# Side-chain swaps in a nanobody designed against dihydroneopterin aldolase

The target was dihydroneopterin aldolase from Rhodospirillales.

Target sequence: MENHLIISERKITLSKYTIPFWIGIHAFEKKERQNVSINIELIISNDISPQDDDITSTVDYDYLRLGIKKISDTEVFNLQETLCERILELCLENEGVEKATVKTSKIDVYPDCDAVSFQASARKP

Starting nanobody, numbered sequentially: DVQLVESGGGLVQPGGSLRLSCAASESILSGYSMAWYRQGPGEQRELVAVIFRNGNTSYADSVKGRFTISRDNAKNMVYLLMSNLRPEDTAVYYCNRWLGGPWGQGTQVTVSS

Backbone model:
Amino acid sequence: MENHLIISERKITLSKYTIPFWIGIHAFEKKERQNVSINIELIISNDISPQDDDITSTVDYDYLRLGIKKISDTEVFNLQETLCERILELCLENEGVEKATVKTSKIDVYPDCDAVSFQASARKP
Amino acid sequence: DVQLVESGGGLVQPGGSLRLSCAASESILSGYSMAWYRQGPGEQRELVAVIFRNGNTSYADSVKGRFTISRDNAKNMVYLLMSNLRPEDTAVYYCNRWLGGPWGQGTQVTVSS
């Protein structure tokens, strides 16, 4: 038809969003929040297109930052896996997101490691 | 122990409707997205519909426009309204948390003339 570019996969990433969470099983971990670095990769529906340069035609990534902040303020976790799954859920409840990959990194666990991380991916039907 | 009990299945003719129900223990509505799955004869269990914490829904392509997932937080219930049923919808239907949890016994739906 026309010589348009065929876009086959579109991604939004949130990189190194570092925020304190209630996380861990030890008594001292219940006393104060720990910094966790969040990396997110979203696969966006081809049905969502910014062709009109219109905010209503794209995925709103501000909801991720605000939603993650709310989780950090209000929810308590024992395991990084459970936190990761909760963030995956937040990502995928957005209609424009087909698949999400979330990596949580506890950055203050060991002085000789950068982080202890958990990563998982999930998709909608 | 979280327990999920599915009900409402049965035998129905093509084009018919059924409403499936999922009764849960007290903890299910405290913050989970919920889903319906199904498993046909000799097939793998597949995700059919999800209702997220924020009320948004997502459906497998094979059921879009025919199935509706909903929930009633006050009754601790999740529902699947199935319309315009086809023989390929024949399966055992399971309700569960989205992203994990133990399986119940399910409820059989059979669509046949």
């Amino acid at each position: 038809m026309e010589n348009h570019l065929i876009i086959s996969e579109r991604k939004i990433t949130l990189s190194k969003y570092t925020i304190p969470f209630w996380i861990g099983i030890h008594a001292f971990e219940k006393k104060e929040r720990q910094n966790v670095s969040i990396n997110i990769e979203l696969i966006i529906s081809n049905d969502i297109s910014p062709q009109d340069d219109d905010i209503t035609s794209t995925v709103d990534y501000d909801y991720l930052r605000l939603g993650i902040k709310k989780i950090s303020d209000t929810e308590v976790f024992n395991l990084q896996e459970t936190l990761c799954e909760r963030i995956l859920e937040l990502c995928l409840e957005n209609e424009g997101v087909e698949k999400a990959t979330v990596k949580t990194s506890k950055i203050d666990v060991y002085p000789d490691c950068d982080a202890v991380s958990f990563q998982a991916s999930a998709r909608k039907p | 122990d979280v327990q999920l009990v599915e009900s409402g299945g049965g035998l129905v003719q093509p084009g018919g409707s059924l409403r499936l129900s999922c009764a849960a223990s007290e903890s299910i509505l405290s913050g989970y997205s919920m889903a319906w799955y199904r498993q046909g004869p000799g097939e793998q269990r597949e995700l059919v519909a999800v209702i997220f914490r924020n009320g948004n829904t997502s459906y497998a392509d094979s059921v879009k426009g025919r199935f509706t997932i909903s929930r009633d937080n006050a009754k601790n219930m999740v529902y699947l309204l199935m319309s315009n049923l086809r023989p390929e919808d024949t399966a055992v239907y399971y309700c569960n948390r989205w992203l994990g949890g133990p399986w119940g016994q399910g409820t059989q739906v059979t669509v046949s003339s």

All structures and outcomes here come from computation, and no affinity was measured.

## Round 1: S33R

With the starting design as the baseline, S33R sharply lowered predicted affinity. Ser33, in CDR1, had sat against the target's Glu89, hydrogen bonding to it through both backbone and side chain. Arginine might seem a natural partner for a glutamate, but the variant could not be docked reliably, perhaps because so long a side chain had no room.

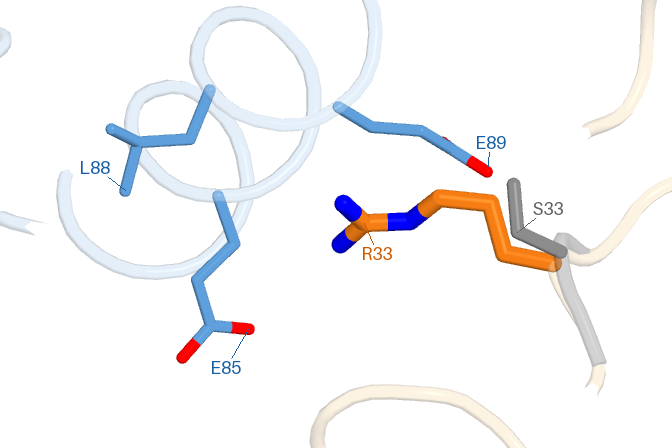
S33R laid onto the earlier pose near Glu85, Leu88 and Glu89, with the old side chain gray, the new one orange and target residues blue. Each close-up shows one of several predicted models, with close polar atoms joined by dashes; only those that persist from model to model count as bonds in the text.

## Round 2: S33A

With S33A, the complex was predicted to form about as readily as before. Ala33 gave up the side-chain hydrogen bond but kept the backbone one and still touched the target's Glu89. The binder's Arg53 moved its salt bridge from Glu89 to the target's Glu75, and the binder's Leu99 reached Glu89. The hydroxyl looked dispensable, but with nothing gained, serine stayed.

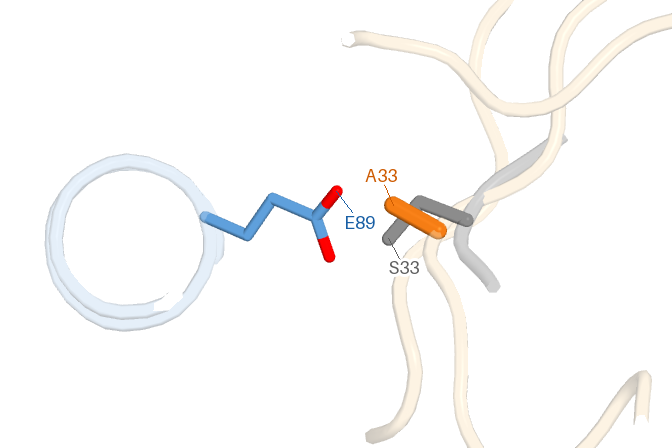
S33A beside the target's Glu89.

## Round 3: G31F

There was reason to expect that G31F left binding about the same. Neither glycine nor phenylalanine at this CDR1 position made steady contact with the target, so the ring presumably had nothing to bury itself against. The swap was not kept.

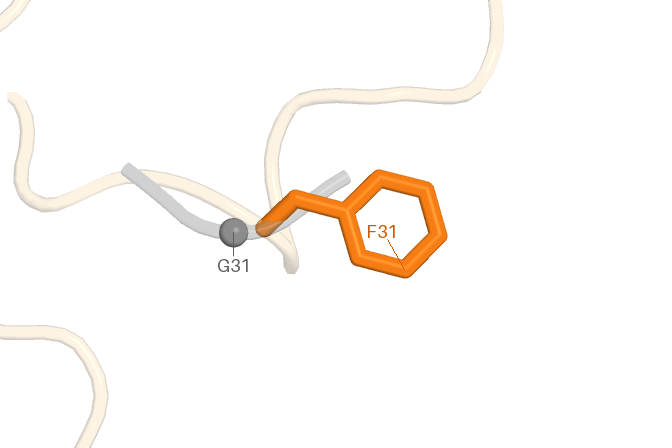
G31F, with no target residue close enough to draw.

## Round 4: S33K

Against the unchanged baseline, S33K cut predicted affinity steeply. Serine's hydrogen bonds to the target's Glu89 gave way to an uncertain binding mode. Lysine is slimmer than arginine but still long, and its charge apparently could not pay for the space it needed.

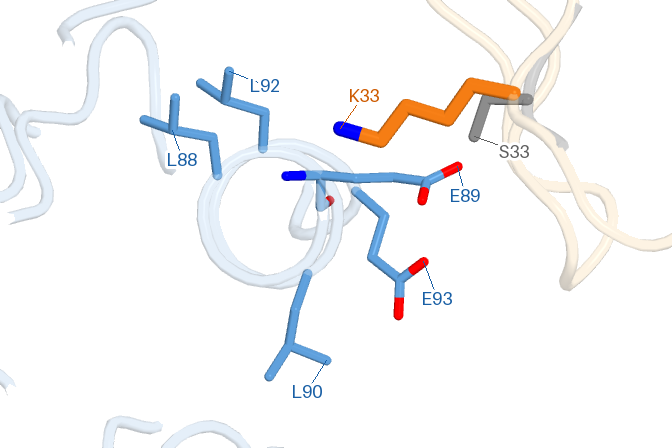
S33K laid onto the earlier pose near the target's Leu88, Glu89, Leu90, Leu92 and Glu93.

## Round 5: S58Y

Given S58Y, the modelled complex formed far less readily. Ser58, in CDR2, had rested against Lys124 and Pro125, the target's last two residues. No dependable placement emerged with tyrosine, suggesting that the ring crowded this tail.

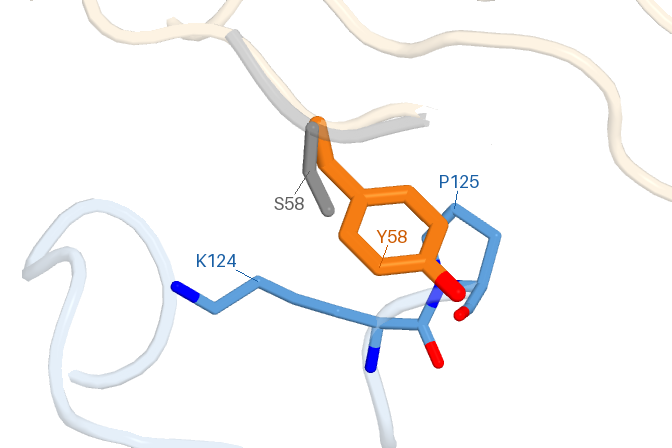
S58Y laid onto the earlier pose beside the target's Lys124 and Pro125.

## Round 6: R53S

R53S was expected to make binding weaker. Arg53, in CDR2, had lain against the target's Arg86 and Glu89 and formed a salt bridge with the latter. Serine removed the like-charge pairing with Arg86, yet the pose became uncertain. I infer that the salt bridge and packing were worth more than the repulsion cost.

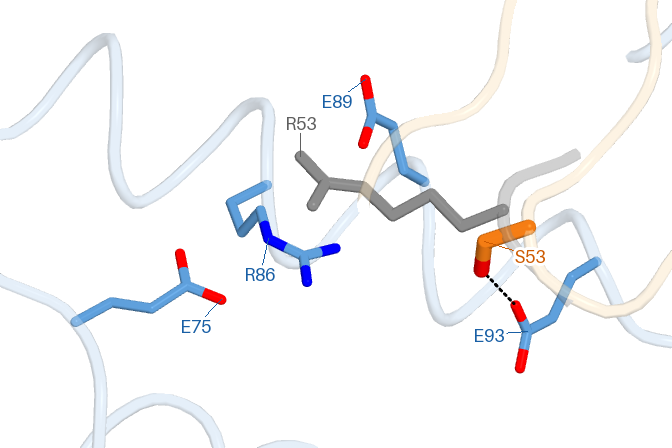
R53S with the target's Glu75, Arg86, Glu89 and Glu93.

## Round 7: S58L

Relative to the baseline, S58L greatly reduced predicted affinity. Leucine could in principle offer the target's Pro125 more hydrophobic surface than serine had, but no trustworthy pose resulted. As with tyrosine, bulk seemed the likely problem.

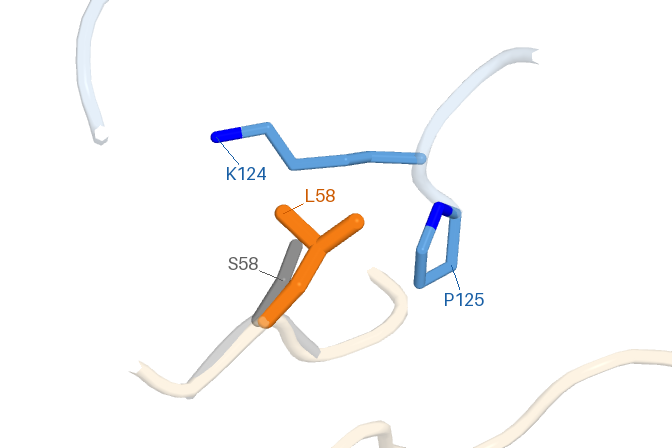
S58L laid onto the earlier pose beside the target's Lys124 and Pro125.

## Round 8: S33I

A binder carrying S33I was predicted to form the complex much less readily. Isoleucine cannot reproduce serine's side-chain hydrogen bond to the target's Glu89, and the docking lost its definition. Alanine had managed without that bond, so the branched bulk was the more plausible cause.

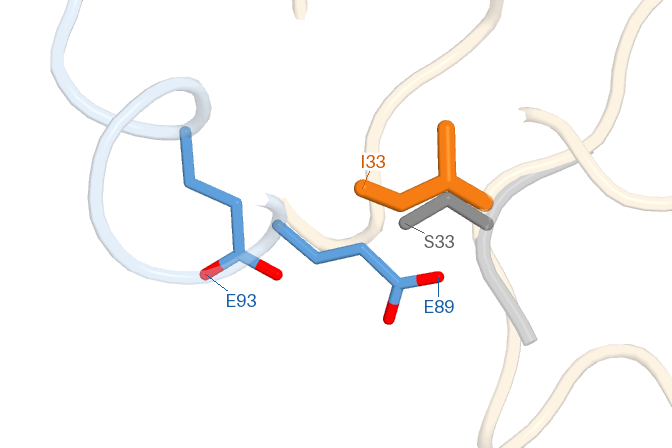
S33I with the target's Glu89 and Glu93.

## Round 9: F52H

The modelling gave reason to expect much weaker binding from F52H. Phe52, in CDR2, had nestled against the target's Leu92, Glu93 and Lys124, bridging helix and tail. With histidine, no convincing pose remained. A smaller, polar ring probably suits a surface of leucine and side-chain methylenes poorly.

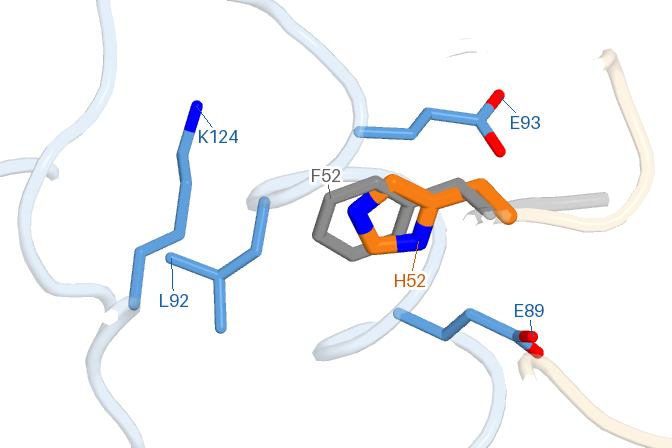
F52H laid onto the earlier pose among the target's Glu89, Leu92, Glu93 and Lys124.

## Round 10: S33N

S33N dropped predicted affinity far below the baseline. Asparagine could in principle hydrogen bond to the target's Glu89 as serine had, but the binder no longer settled into a reliable position. Charged, hydrophobic and polar replacements larger than serine had now all fared badly, which pointed to size.

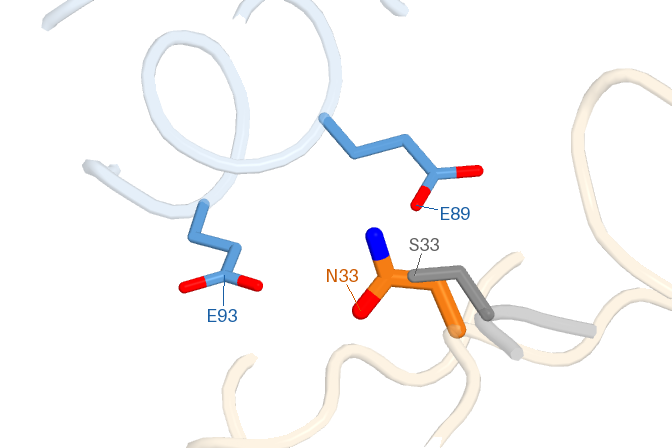
S33N with the target's Glu89 and Glu93.

## Round 11: W98L

With W98L, the complex was predicted to form more readily. Trp98, in CDR3, had leaned on the target's Glu89 and Leu92, whereas Leu98 made no steady contact. The neighboring Leu99 instead came to lie against the target's Arg86 and Glu89, while the binder's Phe52 lost touch with Lys124. Removing the indole may have let CDR3 settle better along the helix. This variant became the baseline.

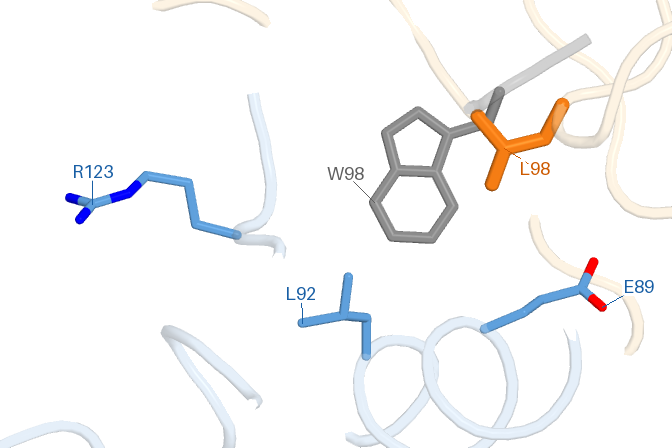
W98L with the target's Glu89, Leu92 and Arg123.

## Round 12: V50I

There was reason to expect stronger binding when V50I was added to W98L. Like valine, Ile50 in CDR2 rested against the target's Pro125. The binder's Phe52 regained its contact with the target's Lys124, while Ser58 lost its own with Pro125. The extra carbon plausibly improved the hydrophobic fit to the proline and nudged the tail. W98L/V50I became the baseline.

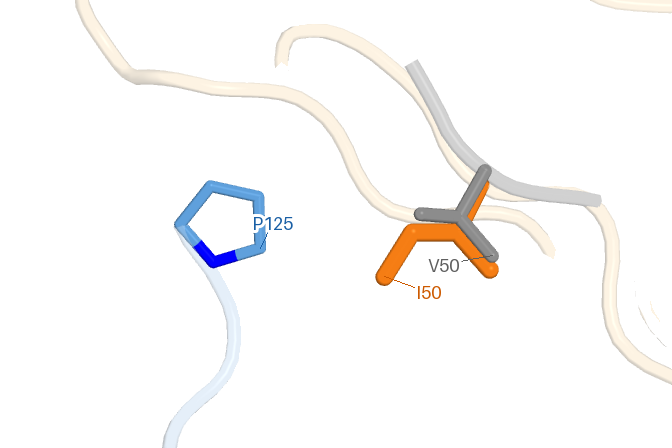
V50I beside the target's Pro125.

## Round 13: L98Q

From this new baseline, L98Q lowered predicted affinity by a wide margin. Leu98 had only grazed the target's Glu89, and Gln98 had no steady contact, but the binder's Leu99 lost its hold on Glu89. Position 98 seemed to act indirectly, with leucine supporting the loop better than either a bulky indole or a polar amide.

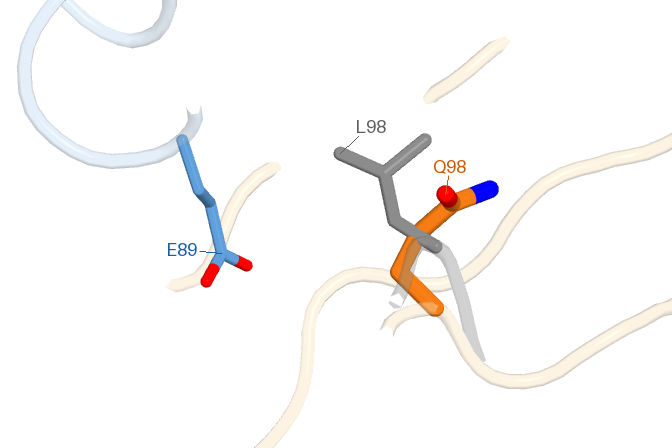
L98Q near the target's Glu89.

## Round 14: S58N

After S58N, the modelled complex formed much less readily. Asn58 touched the target's Lys124 just as serine had, so the contacts did not explain the loss. It was, though, another side chain larger than serine doing badly here.

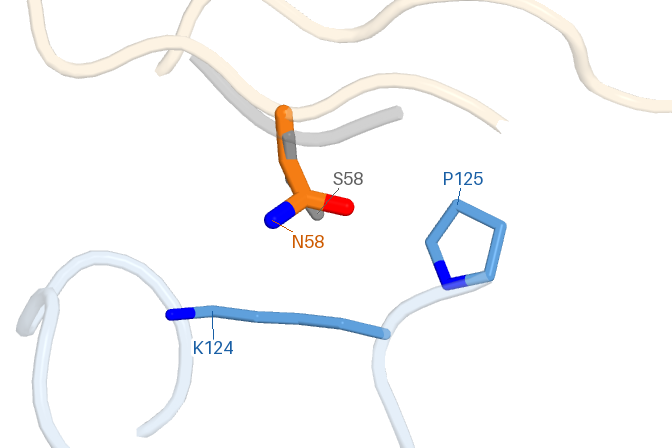
S58N beside the target's Lys124 and Pro125.

## Round 15: N54R

N54R was expected to weaken binding greatly. Asn54, in CDR2, had lain against the target's Glu93 and hydrogen bonded to its backbone. Arg54 still touched Glu93, now bonding through its own backbone, but formed no salt bridge, and the binder's Phe52 lost the target's Lys124. The short amide probably anchored the loop in a way arginine could not.

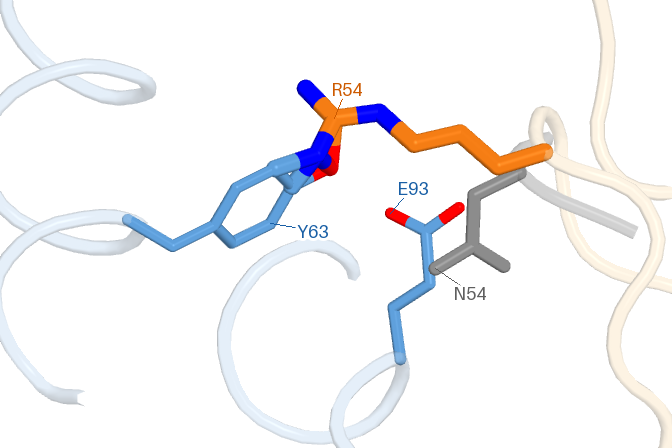
N54R with the target's Tyr63 and Glu93.

## Round 16: F52V

Compared with the baseline, F52V severely reduced predicted affinity. The ring's contacts with the target's Leu92, Glu93 and Lys124 gave way to an unresolved pose. Valine is hydrophobic, but presumably too short to span those residues.

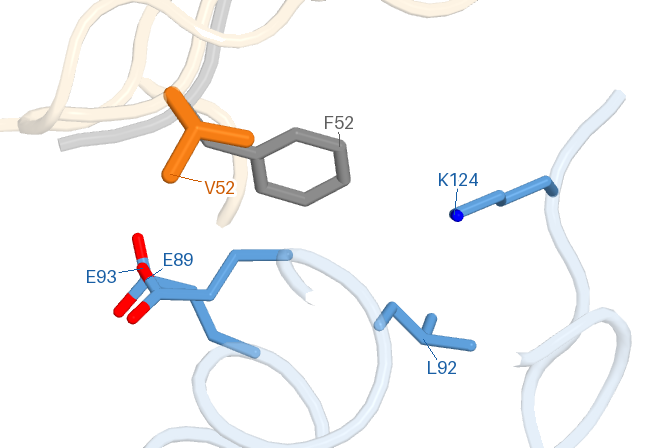
F52V laid onto the earlier pose among the target's Glu89, Leu92, Glu93 and Lys124.

## Round 17: Y59M

With Y59M, the complex was predicted to form about as readily as the baseline's. Tyrosine and methionine at this CDR2 position both just brushed the target's Pro125. The binder's Ala60 gained a contact with that proline, to no evident benefit, and tyrosine stayed.

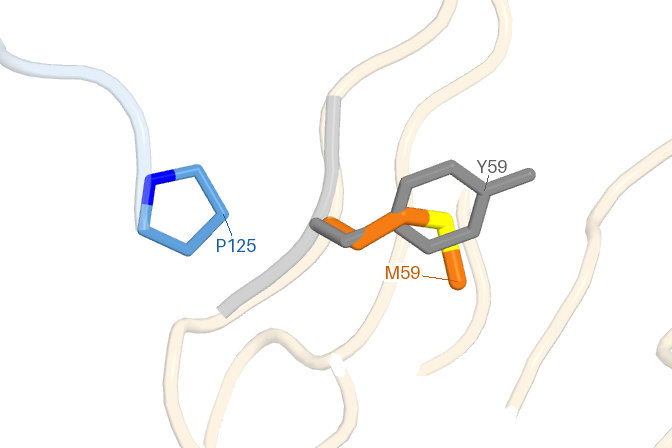
Y59M near the target's Pro125.

## Round 18: F52L

There was reason to expect far weaker binding from F52L. Leucine comes closer to phenylalanine in size than valine does, yet the variant could not be placed with any assurance. Together with histidine and valine, it suggested that the target's Leu92, Glu93 and Lys124 called for a broad, flat, nonpolar ring.

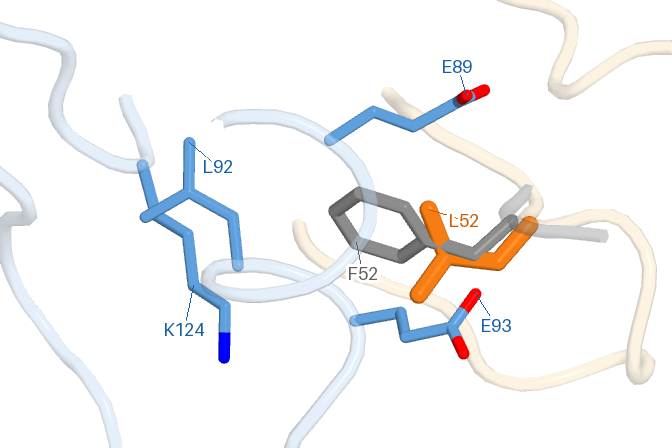
F52L laid onto the earlier pose among the target's Glu89, Leu92, Glu93 and Lys124.

## The design with W98L/V50I

The best design carried W98L/V50I. It was predicted to bind far better than the starting nanobody, with a confidently modelled interface.

Its sequence: DVQLVESGGGLVQPGGSLRLSCAASESILSGYSMAWYRQGPGEQRELVAIIFRNGNTSYADSVKGRFTISRDNAKNMVYLLMSNLRPEDTAVYYCNRLLGGPWGQGTQVTVSS

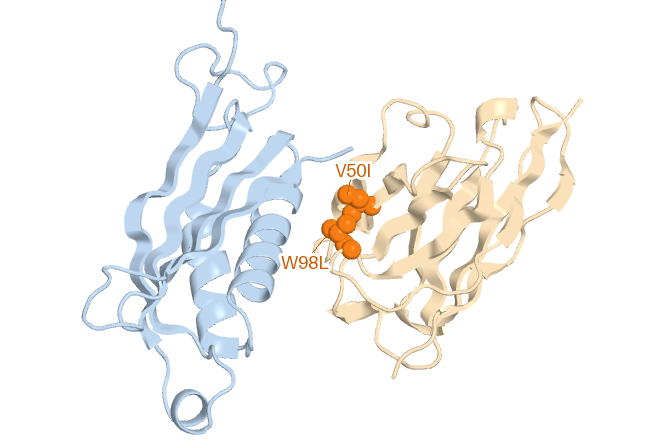
The whole final complex, with the target pale blue, the binder pale orange and the side chains that differ from the start as orange spheres.

## What this target wants from a binder

The predictions favored a binder that gripped both the target's helix from Glu85 to Glu93 and its Lys124–Pro125 tail. Around the target's Glu89, they preferred serine or alanine at binder position 33 and an arginine at 53 for the salt bridge. Leucine at 98 did best, apparently by helping the binder's Leu99 lie along the target's Glu85, Arg86 and Glu89.

At binder position 52, only phenylalanine, of the residues tried, held the target's Leu92, Glu93 and Lys124 together. The binder's Asn54 and Asn56 hydrogen bonded to the backbone of Glu93, although Asn56 was never varied. At the tail, the models favored isoleucine at 50, which shared the target's Pro125 with the untested framework Leu47, and a small serine at 58 against Lys124.

The predictions argued against anything larger than serine at 33 or 58, a smaller or more polar residue at 52, serine at 53 and glutamine at 98. Adding positive charge at 33 or 54 also fared badly despite the nearby target glutamates, while the swaps at the peripheral positions 31 and 59 made little difference.